# A nanobody against a Lactobacillaceae HMA domain, substitution by substitution

A glutamate on a β-strand, facing a serine and arginines from the nanobody, was the most distinctive residue of this site on the HMA domain-containing protein from Lapidilactobacillus. All structures and effects here come from a computational assessment of the interface, and none was confirmed by experiment.

Target sequence: MEQLTITLEPLACQSCFEQIQDALEQQPGVGEVAAYFKTNKLVIQFNLKSTSDAELEKVVTSMGYNVAKTSVAR

Starting nanobody: QVQLQESGGGLVQAGGSLRLSCTTSGFTSNLYSLSWFRQAPGEEREFVGRIRLSSGSTRYADSVKGRFTISRDNAKNTFYLQMNSLKTEDTAVYYCAAMTWDEPVFYWGQGTQVTVSS

Predicted starting complex, target first:
Amino acid sequence: MEQLTITLEPLACQSCFEQIQDALEQQPGVGEVAAYFKTNKLVIQFNLKSTSDAELEKVVTSMGYNVAKTSVAR
Amino acid sequence: QVQLQESGGGLVQAGGSLRLSCTTSGFTSNLYSLSWFRQAPGEEREFVGRIRLSSGSTRYADSVKGRFTISRDNAKNTFYLQMNSLKTEDTAVYYCAAMTWDEPVFYWGQGTQVTVSS
Repeated sequence: MEQLTITLEPLACQSCFEQIQDALEQQPGVGEVAAYFKTNKLVIQFNLKSTSDAELEKVVTSMGYNVAKTSVAR
Repeated sequence: QVQLQESGGGLVQAGGSLRLSCTTSGFTSNLYSLSWFRQAPGEEREFVGRIRLSSGSTRYADSVKGRFTISRDNAKNTFYLQMNSLKTEDTAVYYCAAMTWDEPVFYWGQGTQVTVSS
């Protein structure tokens, strides 16, 4: 399992993070998705066999949220 | 110091049931979620399910949905994975993993072996 950290442009809304978490959890190969709304971060466990960091970032941007940066850890 | 310890693994016949435990220590009421993963020989570690502490909500992998249930004890330091209608393909080492509110880091247990015989 790989770990993707997405930092979003500032959001004021916990329910916004919940909507993003729900959408990411529906993607193939995704494990837990944690939201750190105080620091505007999402941490996503995923399997490279089924998806990619680029695909998961696209889910977030397609929902209308701005991504400030990403990082991937193994 | 933060620690996770799985227990309850063993040998069980197909169709049977088994309950795994994950005891947490050193977490100062800062748990975000508790997840279960499994790894069969020669395979990558696979998501099984998770429970989020704020809401109590659970999510399960499609392969175990309806058969496995995650719960937590009243003292809030032990989590369970109830596994029903076990299949030979459920044979794996099962790991619990925790995330906290203050760090985007997974904490992993050492794993417990589950073997399902036909």

Numbering runs sequentially along each chain, without an antibody scheme. The glutamate was target E32. In the starting model it formed a hydrogen bond with binder S33 and, like target E25 on the neighbouring helix, salt bridges with binder R50 and R52. CDR3 lay against target Y36, V43 and Q45. Each variant was compared with the parent sequence, meaning the best design up to that point.

## L31I+L53V+F106M

With L31I+L53V+F106M, the modelled interaction got stronger. Binder positions 31 in CDR1 and 53 in CDR2 made no consistent contact with the target before or after. In CDR3, F106 had rested against target E32 and Q45, whereas M106 touched only Q45. A flexible methionine may fit this polar surface better than a rigid ring, although this variant could not apportion the credit. All three substitutions were carried forward.

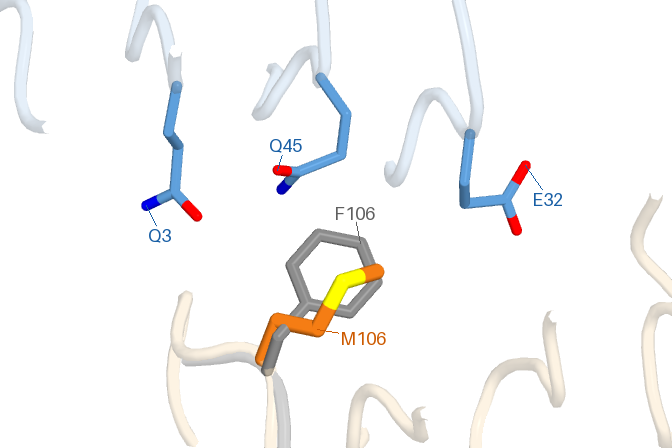
F106M beside target Q3, E32 and Q45, with the old side chain in gray, the new one in orange and target residues in blue. These views use one predicted model apiece and draw its polar contacts as dashes; a bond that most other predictions lack is treated as absent in the text.

## Y32W+S33W+R52S

Predicted binding was far weaker for Y32W+S33W+R52S. In the parent sequence, Y32 of CDR1 lay on target A34 and hydrogen-bonded to Q21 and the A35 backbone, while binder S33 engaged target E32. Binder R52 paired with both target glutamates and bonded to the V33 backbone. The variant could not be placed reliably on the target. Crowding by the tryptophans and loss of a positive charge were both plausible causes.

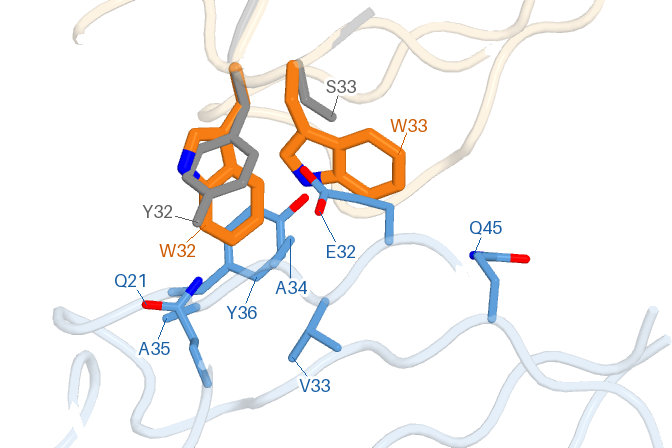
Y32W and S33W, laid onto the earlier design's pose, near target Q21, E32, A34 and A35.

## Y32F

Y32F alone came out far behind in the prediction, with no trustworthy binding pose. Phenylalanine retains the ring that covered target A34 but lacks the hydroxyl, so its side chain cannot form hydrogen bonds. This suggested that the tyrosine's polar links to target Q21 and the A35 backbone helped anchor CDR1.

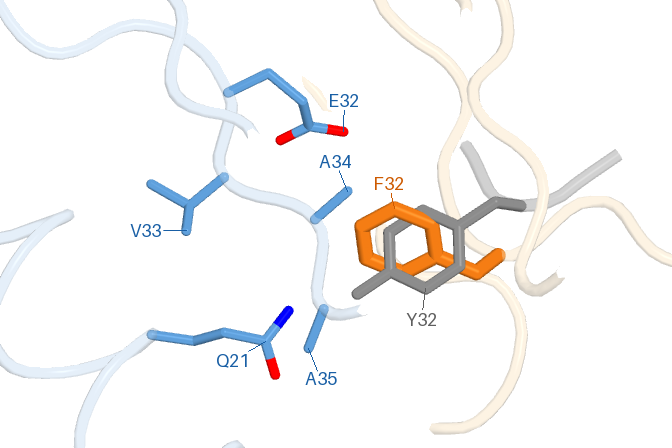
Y32F with target Q21, A34 and A35.

## Y32F+R50Y+E103F

The Y32F+R50Y+E103F variant was expected to be a much weaker binder, and its position on the target was uncertain. Besides losing the Y32 hydroxyl, it gave up the charge through which R50 paired with target E25 and E32. E103 in CDR3 had bonded to target Y36 through its backbone, which phenylalanine could in principle still do. Because Y32F was already so costly alone, little could be inferred about the other two substitutions.

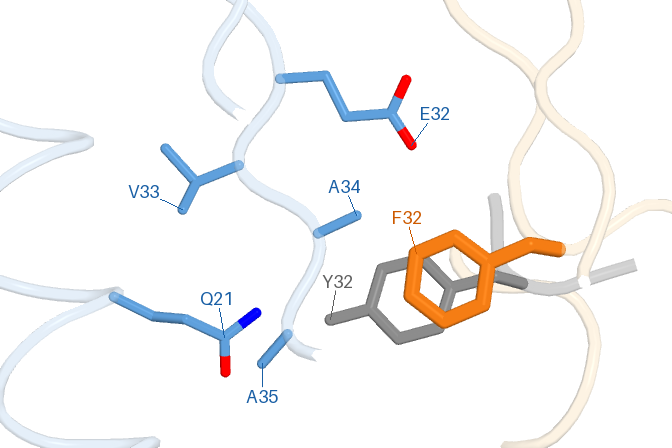
The Y32F substitution of this variant, near target Q21, A34 and A35.

## W101N

Predicted affinity was higher with W101N. This CDR3 tryptophan had only grazed target A35 and Y36, and the asparagine just brushed Y36. Elsewhere, framework E44 came against target K49, binder R59 regained a salt bridge to target E25 seen in the starting model, and binder F37 lost contact with target Q45. A large hydrophobic ring with so little to cover probably contributed little, although the gain could also have come from those distant adjustments. W101N joined the parent sequence.

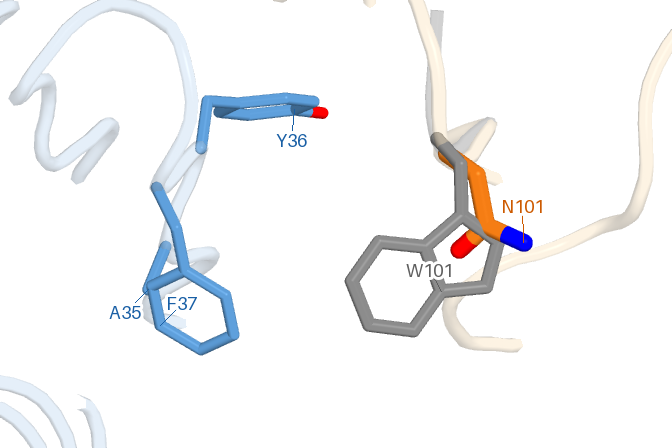
W101N next to target A35, Y36 and F37.

## M106F

M106F, which restored the starting residue, made the modelled interaction weaker. The ring again touched target E32 as well as Q45, and binder F37 recovered its contact with Q45, so added contact did not mean a better interface. Perhaps an aromatic ring sat poorly beside a carboxylate already engaged by polar partners. This isolated change supported a role for methionine in the first variant's gain, and M106 stayed.

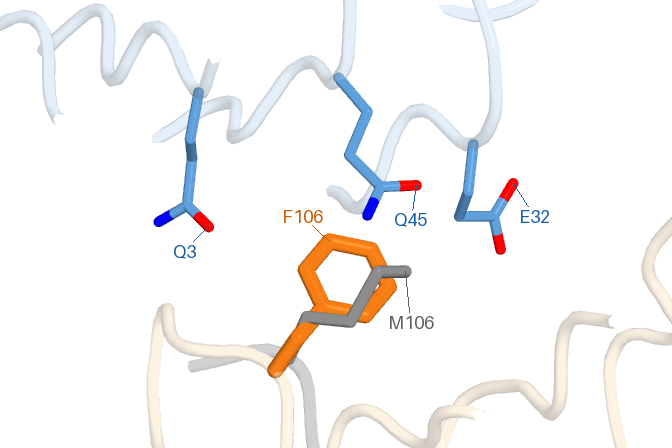
M106F with target Q3, E32 and Q45.

## S35N+R52Y+T100V

The prediction put S35N+R52Y+T100V far behind the parent sequence, and offered no dependable pose. Binder S35 had been at the fringe of target E32, and T100 in CDR3 had made a backbone hydrogen bond to target Y36. R52 had the most obvious contacts to lose, since a neutral tyrosine cannot reproduce its salt bridges to target E25 and E32. Its share of the loss, however, could not be separated from the others.

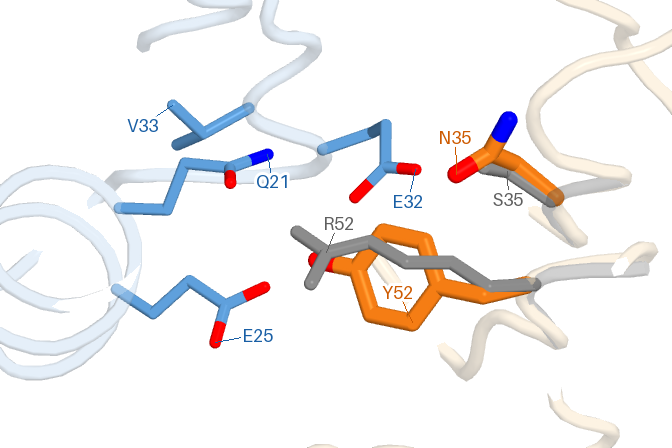
R52Y and S35N, laid onto the earlier design's pose, with target Q21, E25, E32 and V33.

## S33N

S33N gave a much lower predicted affinity. The CDR1 serine had sat directly against target E32 and hydrogen-bonded to it. Asparagine can also donate hydrogen bonds, but its longer side chain may not have fitted at such close range. With no reliable model of the complex, that remained an inference.

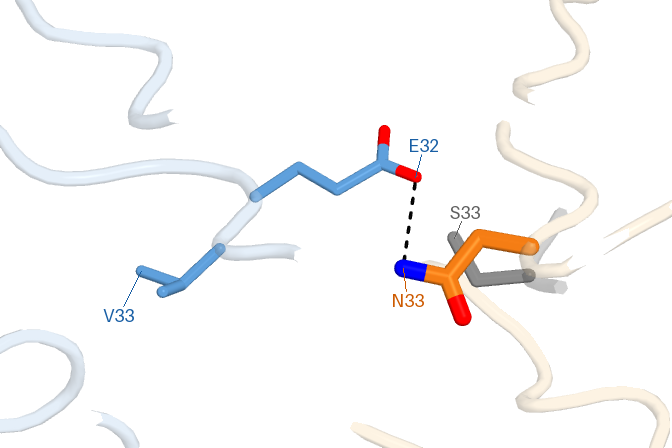
S33N beside target E32 and V33.

## R59Q

Predicted binding became far weaker with R59Q. This CDR2 arginine had lain along target E25, formed a salt bridge with it, and hydrogen-bonded to the backbone of E25, V30 and G31. The variant had no well-defined pose. Glutamine is polar but shorter and uncharged, and presumably could not serve both the carboxylate and the adjacent backbone as a guanidinium group can.

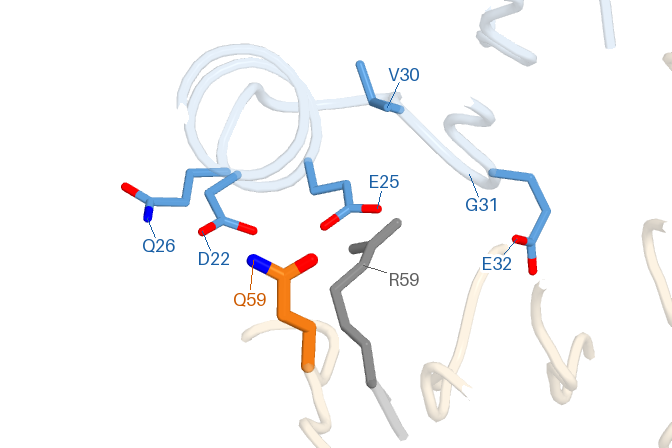
R59Q near target E25, V30 and G31.

## T100A

T100A came out ahead in the prediction. The hydrogen bond to target Y36 survived, as it used the binder's backbone. Nearby, binder P104 lost its backbone hydrogen bond to target Q3 and its contact with V43, so the contacts did not explain the gain. The smaller, unbranched side chain may simply have suited the shape of CDR3. A100 was carried forward.

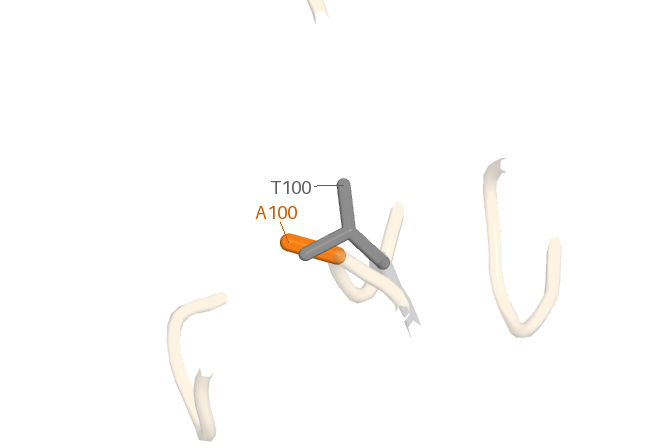
T100A, with no target residue close enough to be drawn.

## S33T

The modelled interaction got much weaker with S33T. Threonine kept the hydrogen bond to target E32 and also pressed against that residue, as binder M106 now did, but binder R52 lost its salt bridge to E32. The extra methyl group seems to have disturbed the arrangement around the glutamate. Together with S33N, this pointed to a position with little room for anything larger than serine.

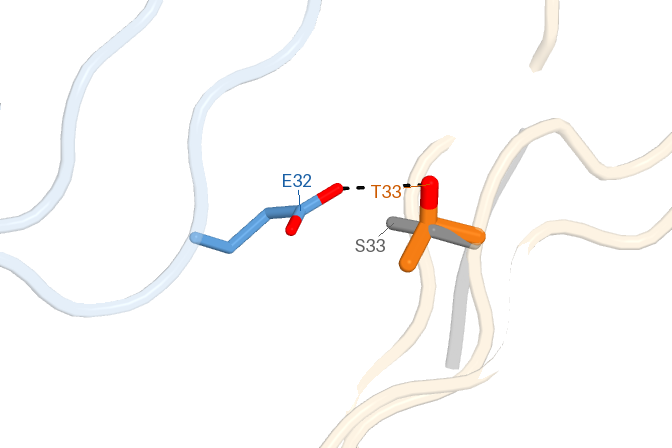
S33T and target E32.

## R59V

R59V was expected to produce a far weaker binder. Where arginine had engaged target E25 and the backbone of V30 and G31, valine made no persistent contact. A short, branched hydrocarbon apparently had neither the reach nor the polarity for this part of the site.

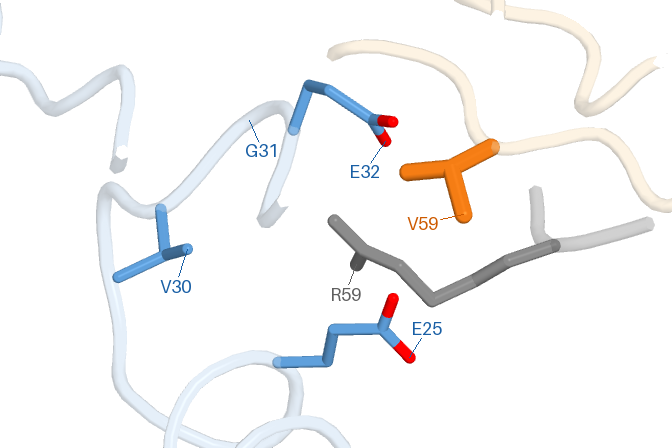
R59V with target E25, V30, G31 and E32.

## Y32Q+S35Y+R50D

For Y32Q+S35Y+R50D, predicted affinity was far lower, and no convincing pose emerged. Y32Q removed the ring that had covered target A34, while S35Y added bulk where serine had scarcely reached target E32. R50D put a negative charge where arginine had paired with target E25 and E32. Repulsion was a likely contributor, but any of the three could have done harm.

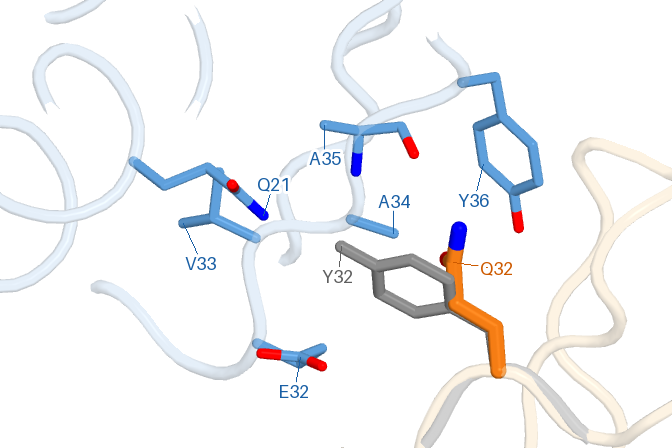
Y32Q, laid onto the earlier design's pose, near target Q21, A34 and A35.

## Y32F in the A100 and N101 background

Y32F, repeated on the updated parent sequence, again fell far behind in the prediction. This time the pose was interpretable: phenylalanine still lay on target A34, but the hydrogen bonds to Q21 and the A35 backbone were gone. That strengthened the inference that ring packing alone was insufficient and that the hydroxyl mattered.

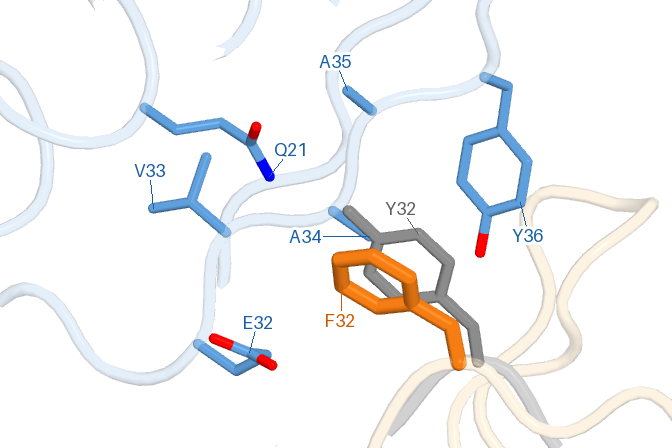
Y32F beside target Q21, A34, A35 and Y36.

## R59L

With R59L, predicted binding was much weaker. Leucine, unlike valine, maintained contact with target E25, but it formed neither the salt bridge nor the hydrogen bonds to the V30 and G31 backbone. Glutamine, valine and leucine thus told a consistent story, in which the position seemed to need arginine's combination of length, charge and hydrogen-bond donors.

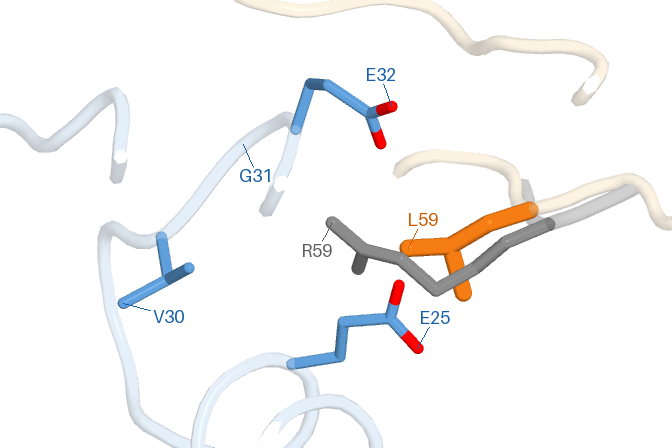
R59L near target E25, V30, G31 and E32.

## V53S+M99V+A100T

V53S+M99V+A100T left the modelled interaction far weaker. Binder position 53 still had no stable contact. M99 in CDR3 had nestled among target A34, Y36 and V43, whereas valine only skimmed A34 and Y36. T100 kept the backbone bond to target Y36, and binder P104 recovered its contacts with target Q3 and V43. Lost hydrophobic packing at position 99 was a plausible cause, but A100T also undid a favorable substitution, so the effects were confounded.

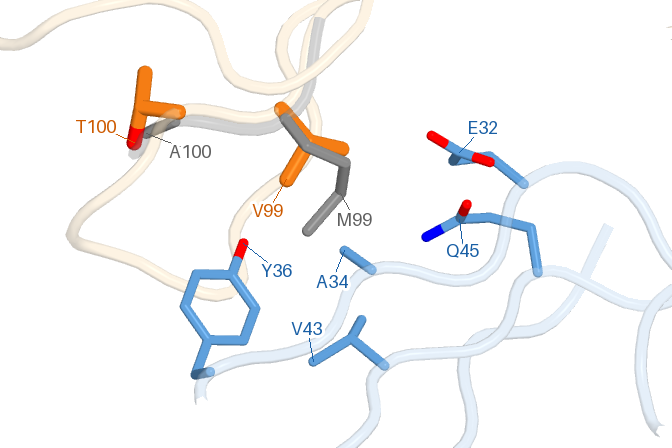
M99V and A100T with target A34, Y36 and V43.

## L31I+L53V+T100A+W101N+F106M

The best design of the series carried L31I+L53V+T100A+W101N+F106M. It came out far ahead of the starting nanobody in the prediction, with a confidently modelled interface.

Final sequence: QVQLQESGGGLVQAGGSLRLSCTTSGFTSNIYSLSWFRQAPGEEREFVGRIRVSSGSTRYADSVKGRFTISRDNAKNTFYLQMNSLKTEDTAVYYCAAMANDEPVMYWGQGTQVTVSS

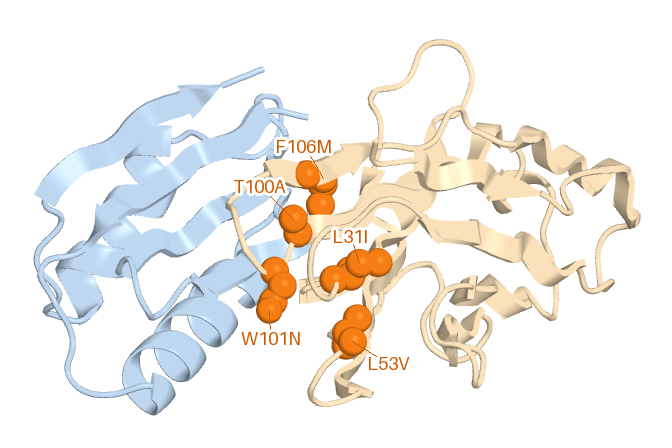
The whole final complex, with the target in pale blue, the binder in pale orange and side chains that differ from the start as orange spheres.

## What this target wants from a binder

The predictions favored a closely fitted, positively charged surface opposite target E25 and E32, supplied by binder R50, R52 and R59. The evidence was firmest for R59, since the other arginines were changed only in combinations. In CDR1 they favored tyrosine at 32, with its ring on target A34 and its hydroxyl available to Q21 and the A35 backbone, and a small serine at 33 to meet target E32.

In CDR3, the preferred design placed methionine at 99 over target A34, Y36 and V43, though that residue was never tested alone, and bonded to Y36 through the backbone of binder positions 100 and 103. Alanine was favored over threonine at 100, asparagine over tryptophan at 101, and methionine over phenylalanine at 106. The predictions argued against removing the Y32 hydroxyl, enlarging S33, or replacing the CDR2 arginines with neutral or acidic residues.